Q: The starting design is a 75-residue minibinder against molybdenum cofactor guanylyltransferase from Thalassospira.

Target: MTENTSPIPDADTTTPIFTGLVLAGGEGSRMGGNKPFRMLGQRRLIDHAITNARHDCSHILIASNEDPQKYAAHNCPVIADCPQPGLGPMAGILAGLNSLPANSDWLAVYAVDCPFLPSGLPGLLFAAITQVSENGQTAQHAAPQRTLAAHARYQGRDHYLASLWHRDMAPVISALLAQDQRRVRLALDGGNAKIVEIAAPQNPALAELLFANINRPEDLARLEHAAKDMGE

Starting binder: MSKFEQVEEIIFEYFKGNDQLRKQFKPYYRYLEARYGRKGDDYDPFALSKILRMLYYYVDDEDVKERLRDIFRSD

Predicted complex (target, then binder):
């Protein structure tokens, strides 16, 4: 399906154009591999992630080291880890940052492990990043380093792969990978990342569904009832 | 008033008394307005689906959802 490509609003707006990165790579730990294509309700995990990305992003990239033909039906570019496979999600994020189109400085990350995210999340993360600049009254002249990233926190847990990254994070990630430091939190710390609290819905079933991670087969089965009841 | 402004009024009325939720959703509405609805031609057939998906986890009141659909049907 071809999206309608309306022109960007006039030059007076500061509204960013987001590029979505769907992290489809993974060892497939105890799920027996092929996790992106496992069904959750009526859709595969990767379809949930791509749908989330299409909601907020003008461009979508799929990070996978597998045969790109496996993703041909999605009509999204497939990019391989940088500098090499096997270095965890930061390698996918670096590849995504290096693949940003010219009109987009911001990479919004979507993990197939987390199929249910609120719409508008990249915009919420972006607002937190830019508000630090606008609220400089509290910074005095302890000139803090630039804020180049943000990630969600939900019900007391940090979701490092529900995150937004400025293109200038690429050298930060590259330096960490060169030192064999692979934890996403370290890159976020290096970018002075903002932590954005996301409110829980009042409905307990919806609150349990949002930001839920699928790491094991029982997670998939547990969430399938909630997803089916919501028409997902 | 643009359709996005009408939608914003419905959303803030629905989240009356919950400032965190209103602040959480406001940047998203502004992004959609800038992208799809700024110039008085404020209808984009795909904007409704994006707004309804945004609200899906926070609004389960079908009357509010129908008011949103009516705004996008009315022209």

How does it sit on the target?

A: Every structure and effect on binding described here is computed, not measured. On binder helix 2, Gln20, Leu21 and Gln24 gather around target Ala199, while Tyr28, Tyr31 and Ala34 meet target Gly120, Thr15 and Pro9, respectively. Helix 3 lies across target His55 and the loop from Phe116 to Ser119, and its Tyr58 reaches target Ala199 and Pro201.

Q: Binder Gln24 rests against target Leu124 and Ile198 and hydrogen-bonds to the Ala199 backbone. What does Gln24Lys do?

A: It is expected to reduce affinity, so the starting sequence remains the working design. The variant has no reliable placement on the target. Lysine probably cannot reproduce the amide's backbone bond in these nonpolar surroundings.

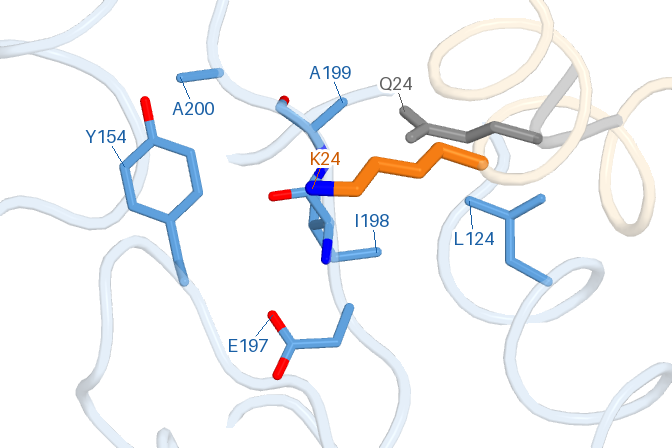
Gln24Lys overlaid on the earlier pose near target Leu124, Ile198 and Ala199, with the old side chain gray, the new one orange and target residues blue. Each close-up shows one of several predicted models, with close polar atoms joined by dashes; the description keeps to bonds found in a majority of the models.

Q: Binder Lys50, on helix 3, only grazes target Arg54, His55 and Ser119. What about Lys50Ile?

A: This is a poorer predicted binder, and Lys50 stays. Its docking is uncertain, and lysine's faint contacts do little to explain the loss.

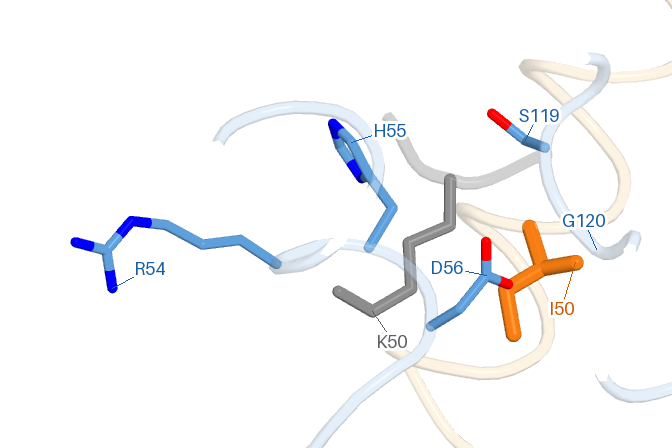
Lys50Ile beside target Arg54, His55 and Ser119.

Q: Binder Tyr14, on helix 1, has no consistent contact with the target. How does Tyr14His fare?

A: It is expected to enhance affinity and joins the working design. Histidine makes no steady contact either, but the binder shifts: its Arg35 meets target Thr15, its Arg53 meets target Ser119, and its Tyr57 leaves target Leu117. The benefit may come indirectly from this repositioning.

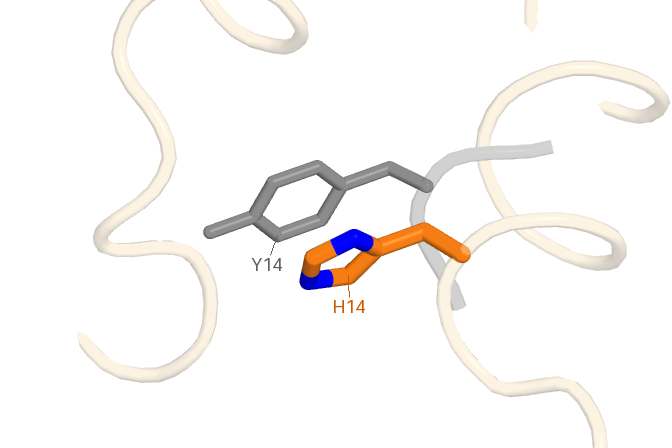
Tyr14His, with no target residue near enough to draw.

Q: Binder Tyr58 lies along target Ala199, Ala200 and Pro201, hydrogen-bonding to the Ala199 backbone. What happens with Tyr58Glu?

A: The variant is a far poorer predicted binder, so tyrosine is retained. No convincing bound arrangement emerges. The ring likely covers this nonpolar stretch in a way that a charged carboxylate cannot.

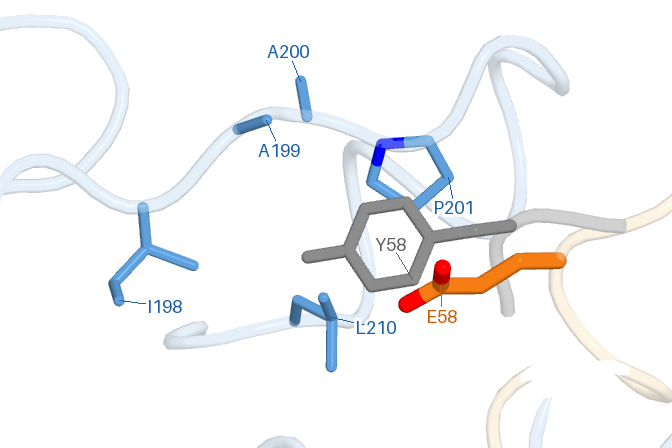
Tyr58Glu overlaid on the earlier pose beside target Ala199, Ala200 and Pro201.

Q: Next door, binder Tyr57 touches target Leu206, Leu210 and Met230. And Tyr57Gln?

A: That gives a better predicted binder, which becomes the working design. Glutamine nestles against target Pro118, Ser119 and Leu206 and hydrogen-bonds to the Ser119 backbone. Binder His14 and the backbone of binder Asp60 also gain bonds to target Gln202, and Asp60 touches target Asn203. A slimmer, polar side chain may satisfy the target's loop backbone while letting nearby parts settle in.

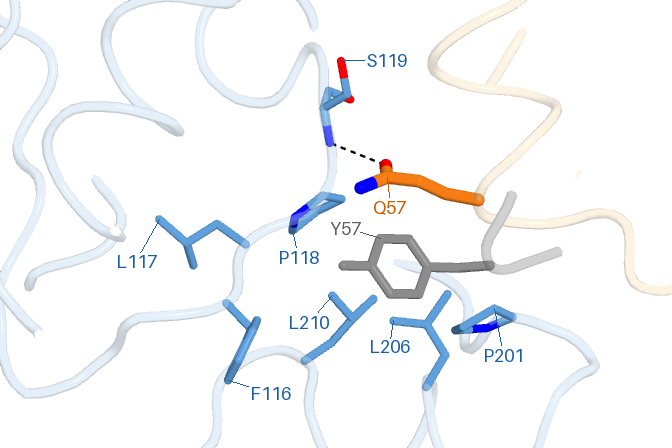
Tyr57Gln among target Pro118, Ser119, Leu206 and Leu210.

Q: Binder Gln24 now contacts target Leu124 and still bonds to the Ala199 backbone. What does Gln24Trp bring?

A: It is expected to reduce affinity sharply and is dropped. Tryptophan lies against target Leu124 and Ile198 but lacks the backbone bond. Binder His14 also loses its bond to target Gln202, and binder Gln20 leaves target Ala199. Nonpolar bulk apparently cannot replace a well-placed amide.

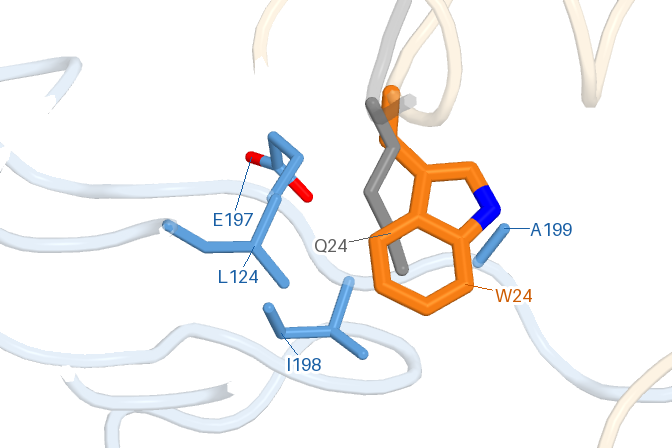
Gln24Trp near target Leu124, Ile198 and Ala199.

Q: And Gln24Glu, starting from those same contacts?

A: A much poorer predicted binder results, with no dependable pose, and Gln24 stays. Glutamate has nearly the same shape but is charged and cannot donate a hydrogen bond. Together, the substitutions here suggest that the site needs a neutral donor of glutamine's size.

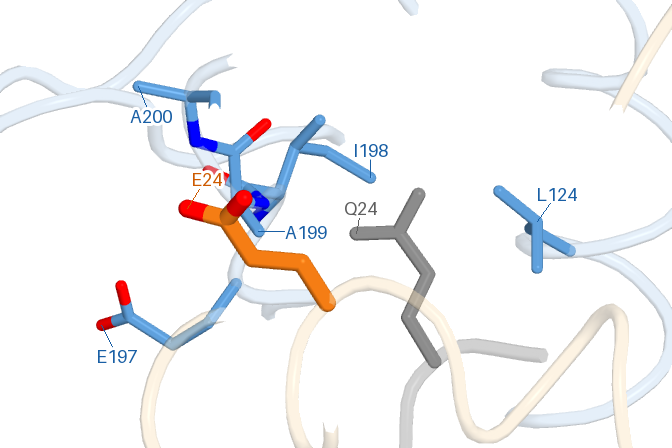
Gln24Glu overlaid on the earlier pose near target Leu124, Glu197 and Ala199.

Q: Binder Ala34, on helix 2, just brushes target Thr15. What is the effect of Ala34Ile?

A: The mutation is expected to enhance affinity and is carried forward. Isoleucine reaches target Ile8, plausibly burying nonpolar surface that alanine is too short to cover.

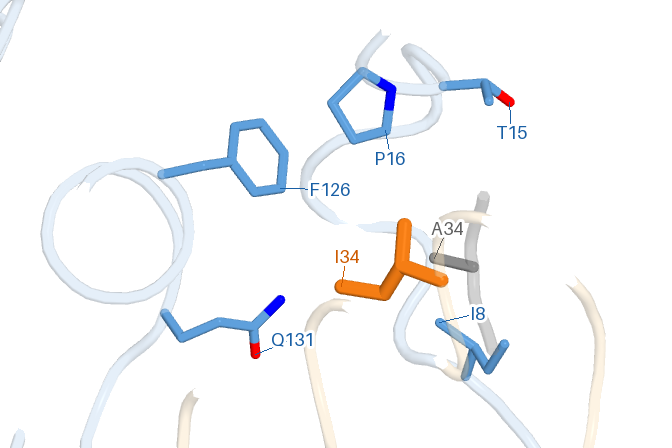
Ala34Ile with target Ile8, Thr15 and Pro16.

Q: Its neighbor, binder Arg35, leans on target Pro16 and hydrogen-bonds to its backbone. How about Arg35Lys?

A: It makes a far poorer predicted binder, so arginine remains. Lysine touches target Thr15 instead of Pro16. Binder Lys26 gains contact with target Glu134, but binder Arg53 loses a hydrogen bond to target His55. Positive charge alone seems insufficient without arginine's reach and bonding geometry.

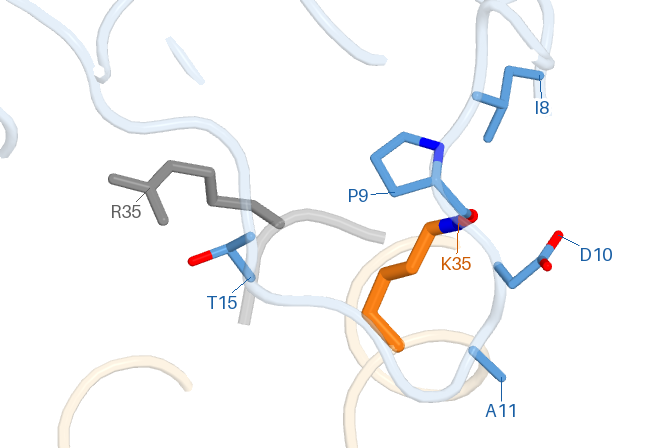
Arg35Lys near target Ile8, Pro9 and Thr15, with the old binder overlaid on the new pose.

Q: Binder Tyr31, also on helix 2, now sits among target Pro16, Phe18, Gly123 and Phe126. What follows from Tyr31Ile?

A: It is expected to reduce affinity greatly and is not kept. Isoleucine contacts target Phe126, Ala127 and Val132, while binder Ile34 loses target Ile8. The broad ring probably bridges the target's N-terminal segment and nearby helix, a gap that isoleucine cannot span.

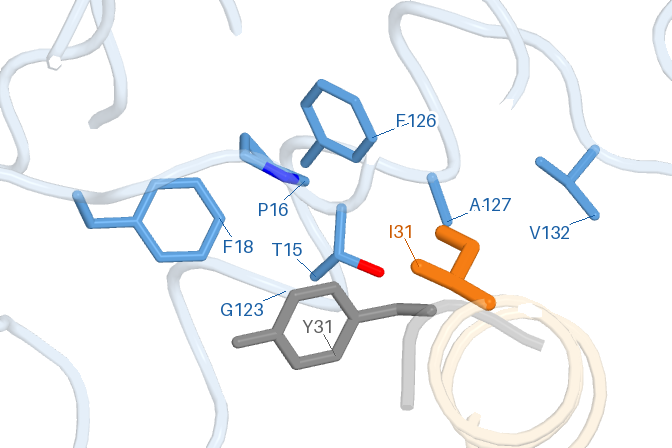
Tyr31Ile among target Pro16, Phe18, Phe126, Ala127 and Val132.

Q: Binder Leu21, on helix 2, contacts target Ala199, and binder Val59, in a loop, skims target Gln202. What if Leu21Asn and Val59Ile come together?

A: The pair yields a better predicted binder, and both enter the working design. Asn21 only grazes target Ala199 and Ala200, and Ile59 still skims Gln202. Elsewhere, binder Ile34 gains target Pro16, binder Tyr58 forms a backbone-to-backbone hydrogen bond with target Gln202, and binder Arg53 stops resting against target His55. The gain may lie in these adjustments, but neither mutation can be credited alone.

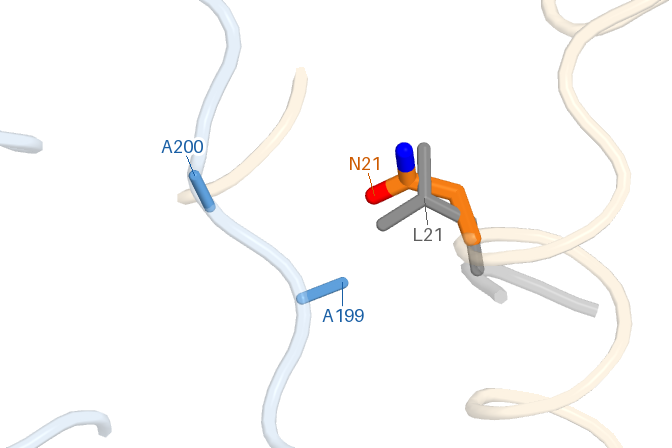
Leu21Asn beside target Ala199 and Ala200.

Q: Binder Arg22, on helix 2, has no lasting target contact. What does Arg22Gly do?

A: This variant is a much poorer predicted binder and is set aside. Its position on the target is unresolved. Contacts offer no explanation, though glycine's flexibility may destabilize a helix that carries much of the interface.

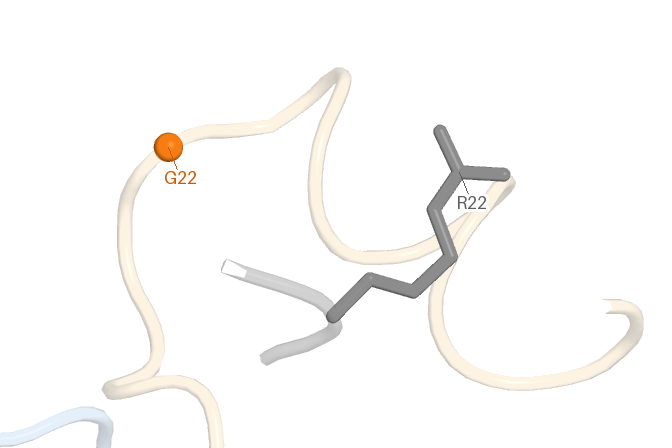
Arg22Gly overlaid on the earlier pose, with no target residue close enough to show.

Q: Binder loop residue Asp60 touches target Gln202 and Asn203, hydrogen-bonding to both, to Gln202 through its own backbone. What about Asp60Leu?

A: Leucine is expected to reduce affinity substantially, so aspartate stays. The variant finds no trustworthy pose. A nonpolar side chain likely suits these target amides badly and may also alter the loop's shape.

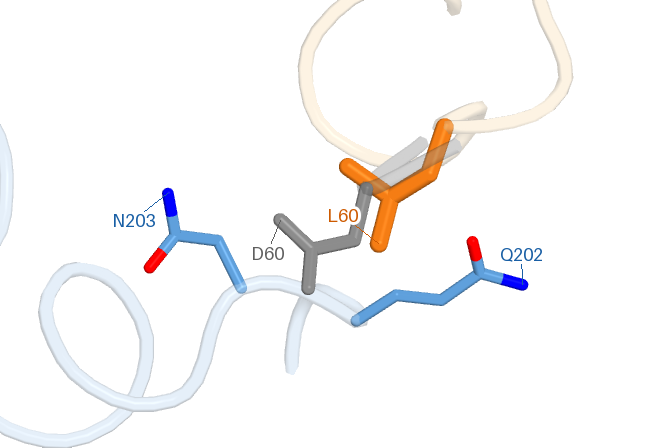
Asp60Leu next to target Gln202 and Asn203.

Q: On helix 3, binder Arg53 touches target Ser119, while binder Tyr58 covers target Ala199 to Pro201 and bonds to the backbones of Ala199 and Gln202. How do Arg53Lys and Tyr58Lys fare together?

A: They produce a far poorer predicted binder, and neither is kept. No clear docking emerges. Losing the ring is a plausible cause, given Tyr58Glu, but Arg53Lys may contribute.

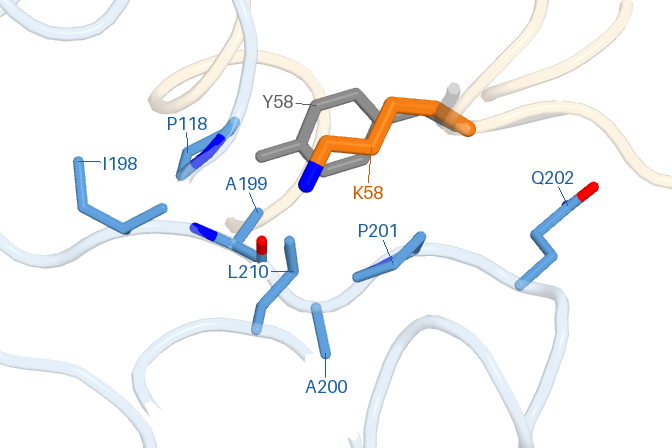
Tyr58Lys overlaid on the earlier pose along target Ala199 to Gln202.

Q: With the same starting contacts, what about Arg53Asn plus Tyr58Thr?

A: This combination is expected to reduce affinity steeply, leaving the working design unchanged. The pose is again uncertain. Both shorter side chains may fail to reach their partners, though their effects cannot be separated.

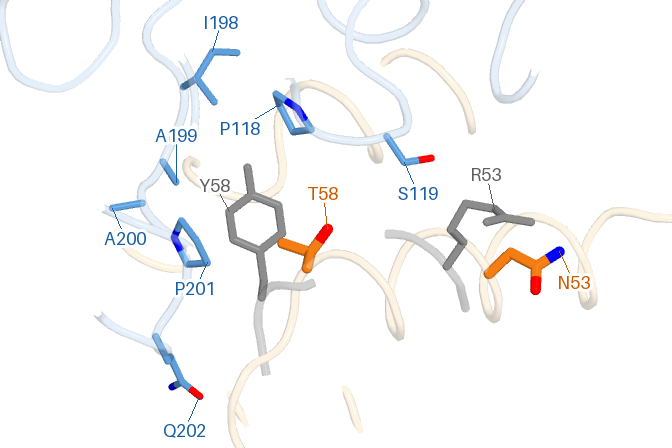
Arg53Asn and Tyr58Thr overlaid on the earlier pose near target Ser119, Ala199 and Pro201.

Q: Binder Phe15, on helix 1, makes glancing contact with target Gln202. What comes of Phe15Tyr?

A: It is a far poorer predicted binder, so phenylalanine remains. The variant cannot be placed reliably. So light a contact hardly explains this, but the added hydroxyl might disturb packing within the binder.

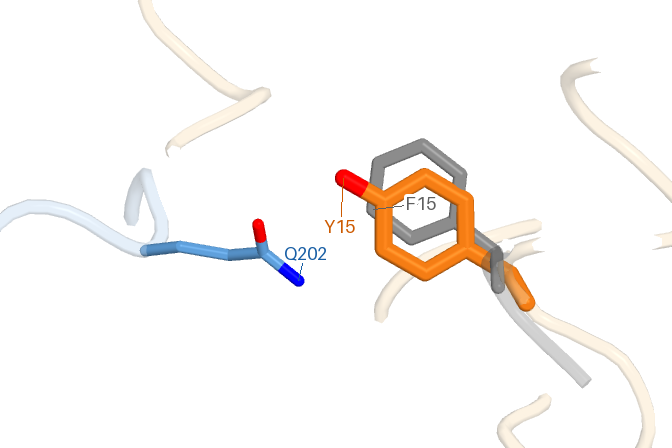
Phe15Tyr overlaid on the earlier pose beside target Gln202.

Q: Binder Pro27, within helix 2, scarcely reaches target Ala127. And Pro27Ser?

A: Serine is expected to enhance affinity and goes into the working design. It only brushes target Leu124 and Ala127. However, binder Ile34 trades target Ile8 for Phe126, and binder Arg53 regains target His55. Binder Gln57 adds a bond to the backbone of target Leu117 while losing its packing against Ser119. Removing proline may relax the helix and let these groups seat differently.

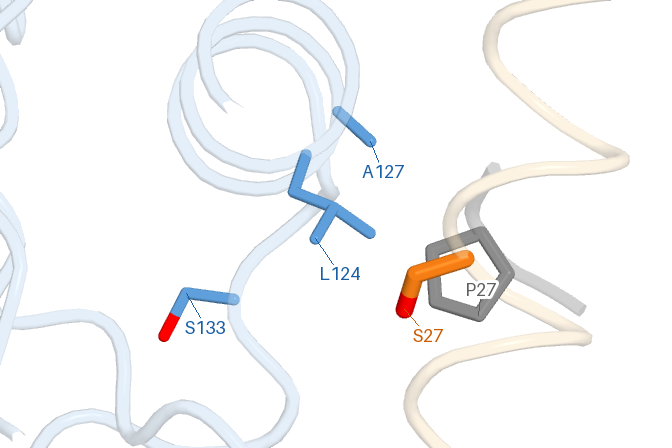
Pro27Ser near target Leu124, Ala127 and Ser133.

Q: Binder Phe15 now rests against target Gln202. What does Phe15Arg do?

A: The result is a much poorer predicted binder with no settled pose, and Phe15 stays. Taken with Phe15Tyr, this suggests that the position needs a fully nonpolar side chain.

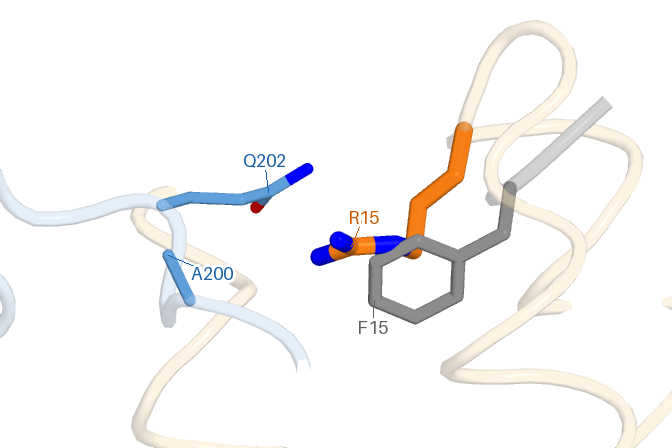
Phe15Arg overlaid on the earlier pose near target Ala200 and Gln202.

Q: Which design comes out best overall?

A: The one carrying Tyr14His, Leu21Asn, Pro27Ser, Ala34Ile, Tyr57Gln and Val59Ile. It is a far better predicted binder than the start, and its interface is modelled with confidence.

Final binder: MSKFEQVEEIIFEHFKGNDQNRKQFKSYYRYLEIRYGRKGDDYDPFALSKILRMLYQYIDDEDVKERLRDIFRSD

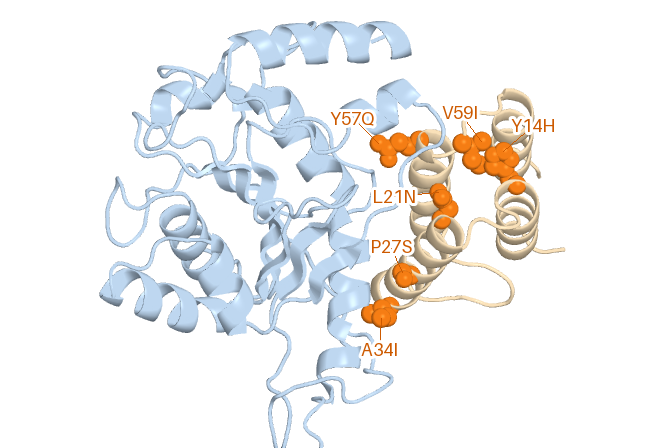
The whole final complex, with the target pale blue, the binder pale orange and side chains that differ from the start as orange spheres.

Q: What does this target want from a binder?

A: The predictions favor hydrogen bonds to the backbone of the target's loops. On the binder, that means neutral amides at position 24, for target Ala199, and at 57, for target Leu117 and Ser119, plus arginine at 35 for target Pro16. They also favor aromatic rings over the nonpolar patches: binder Tyr31, flanked by Ile34, against target Pro16 and Phe126, and binder Tyr58 along target Ala199 to Pro201. Around target Gln202, the preferred combination is the binder's polar His14 and Asp60 with its nonpolar Phe15.

They disfavor charge or bulk at binder position 24, loss of the rings at 31 and 58, added polarity at 15, and greasy replacements for Lys50 or Asp60. Helix 2 appears better off without glycine at 22 or proline at 27, although neither position makes much contact. Even conservative swaps such as Gln24Glu and Arg35Lys carry large predicted costs, probably because these sites depend on the exact hydrogen-bonding group.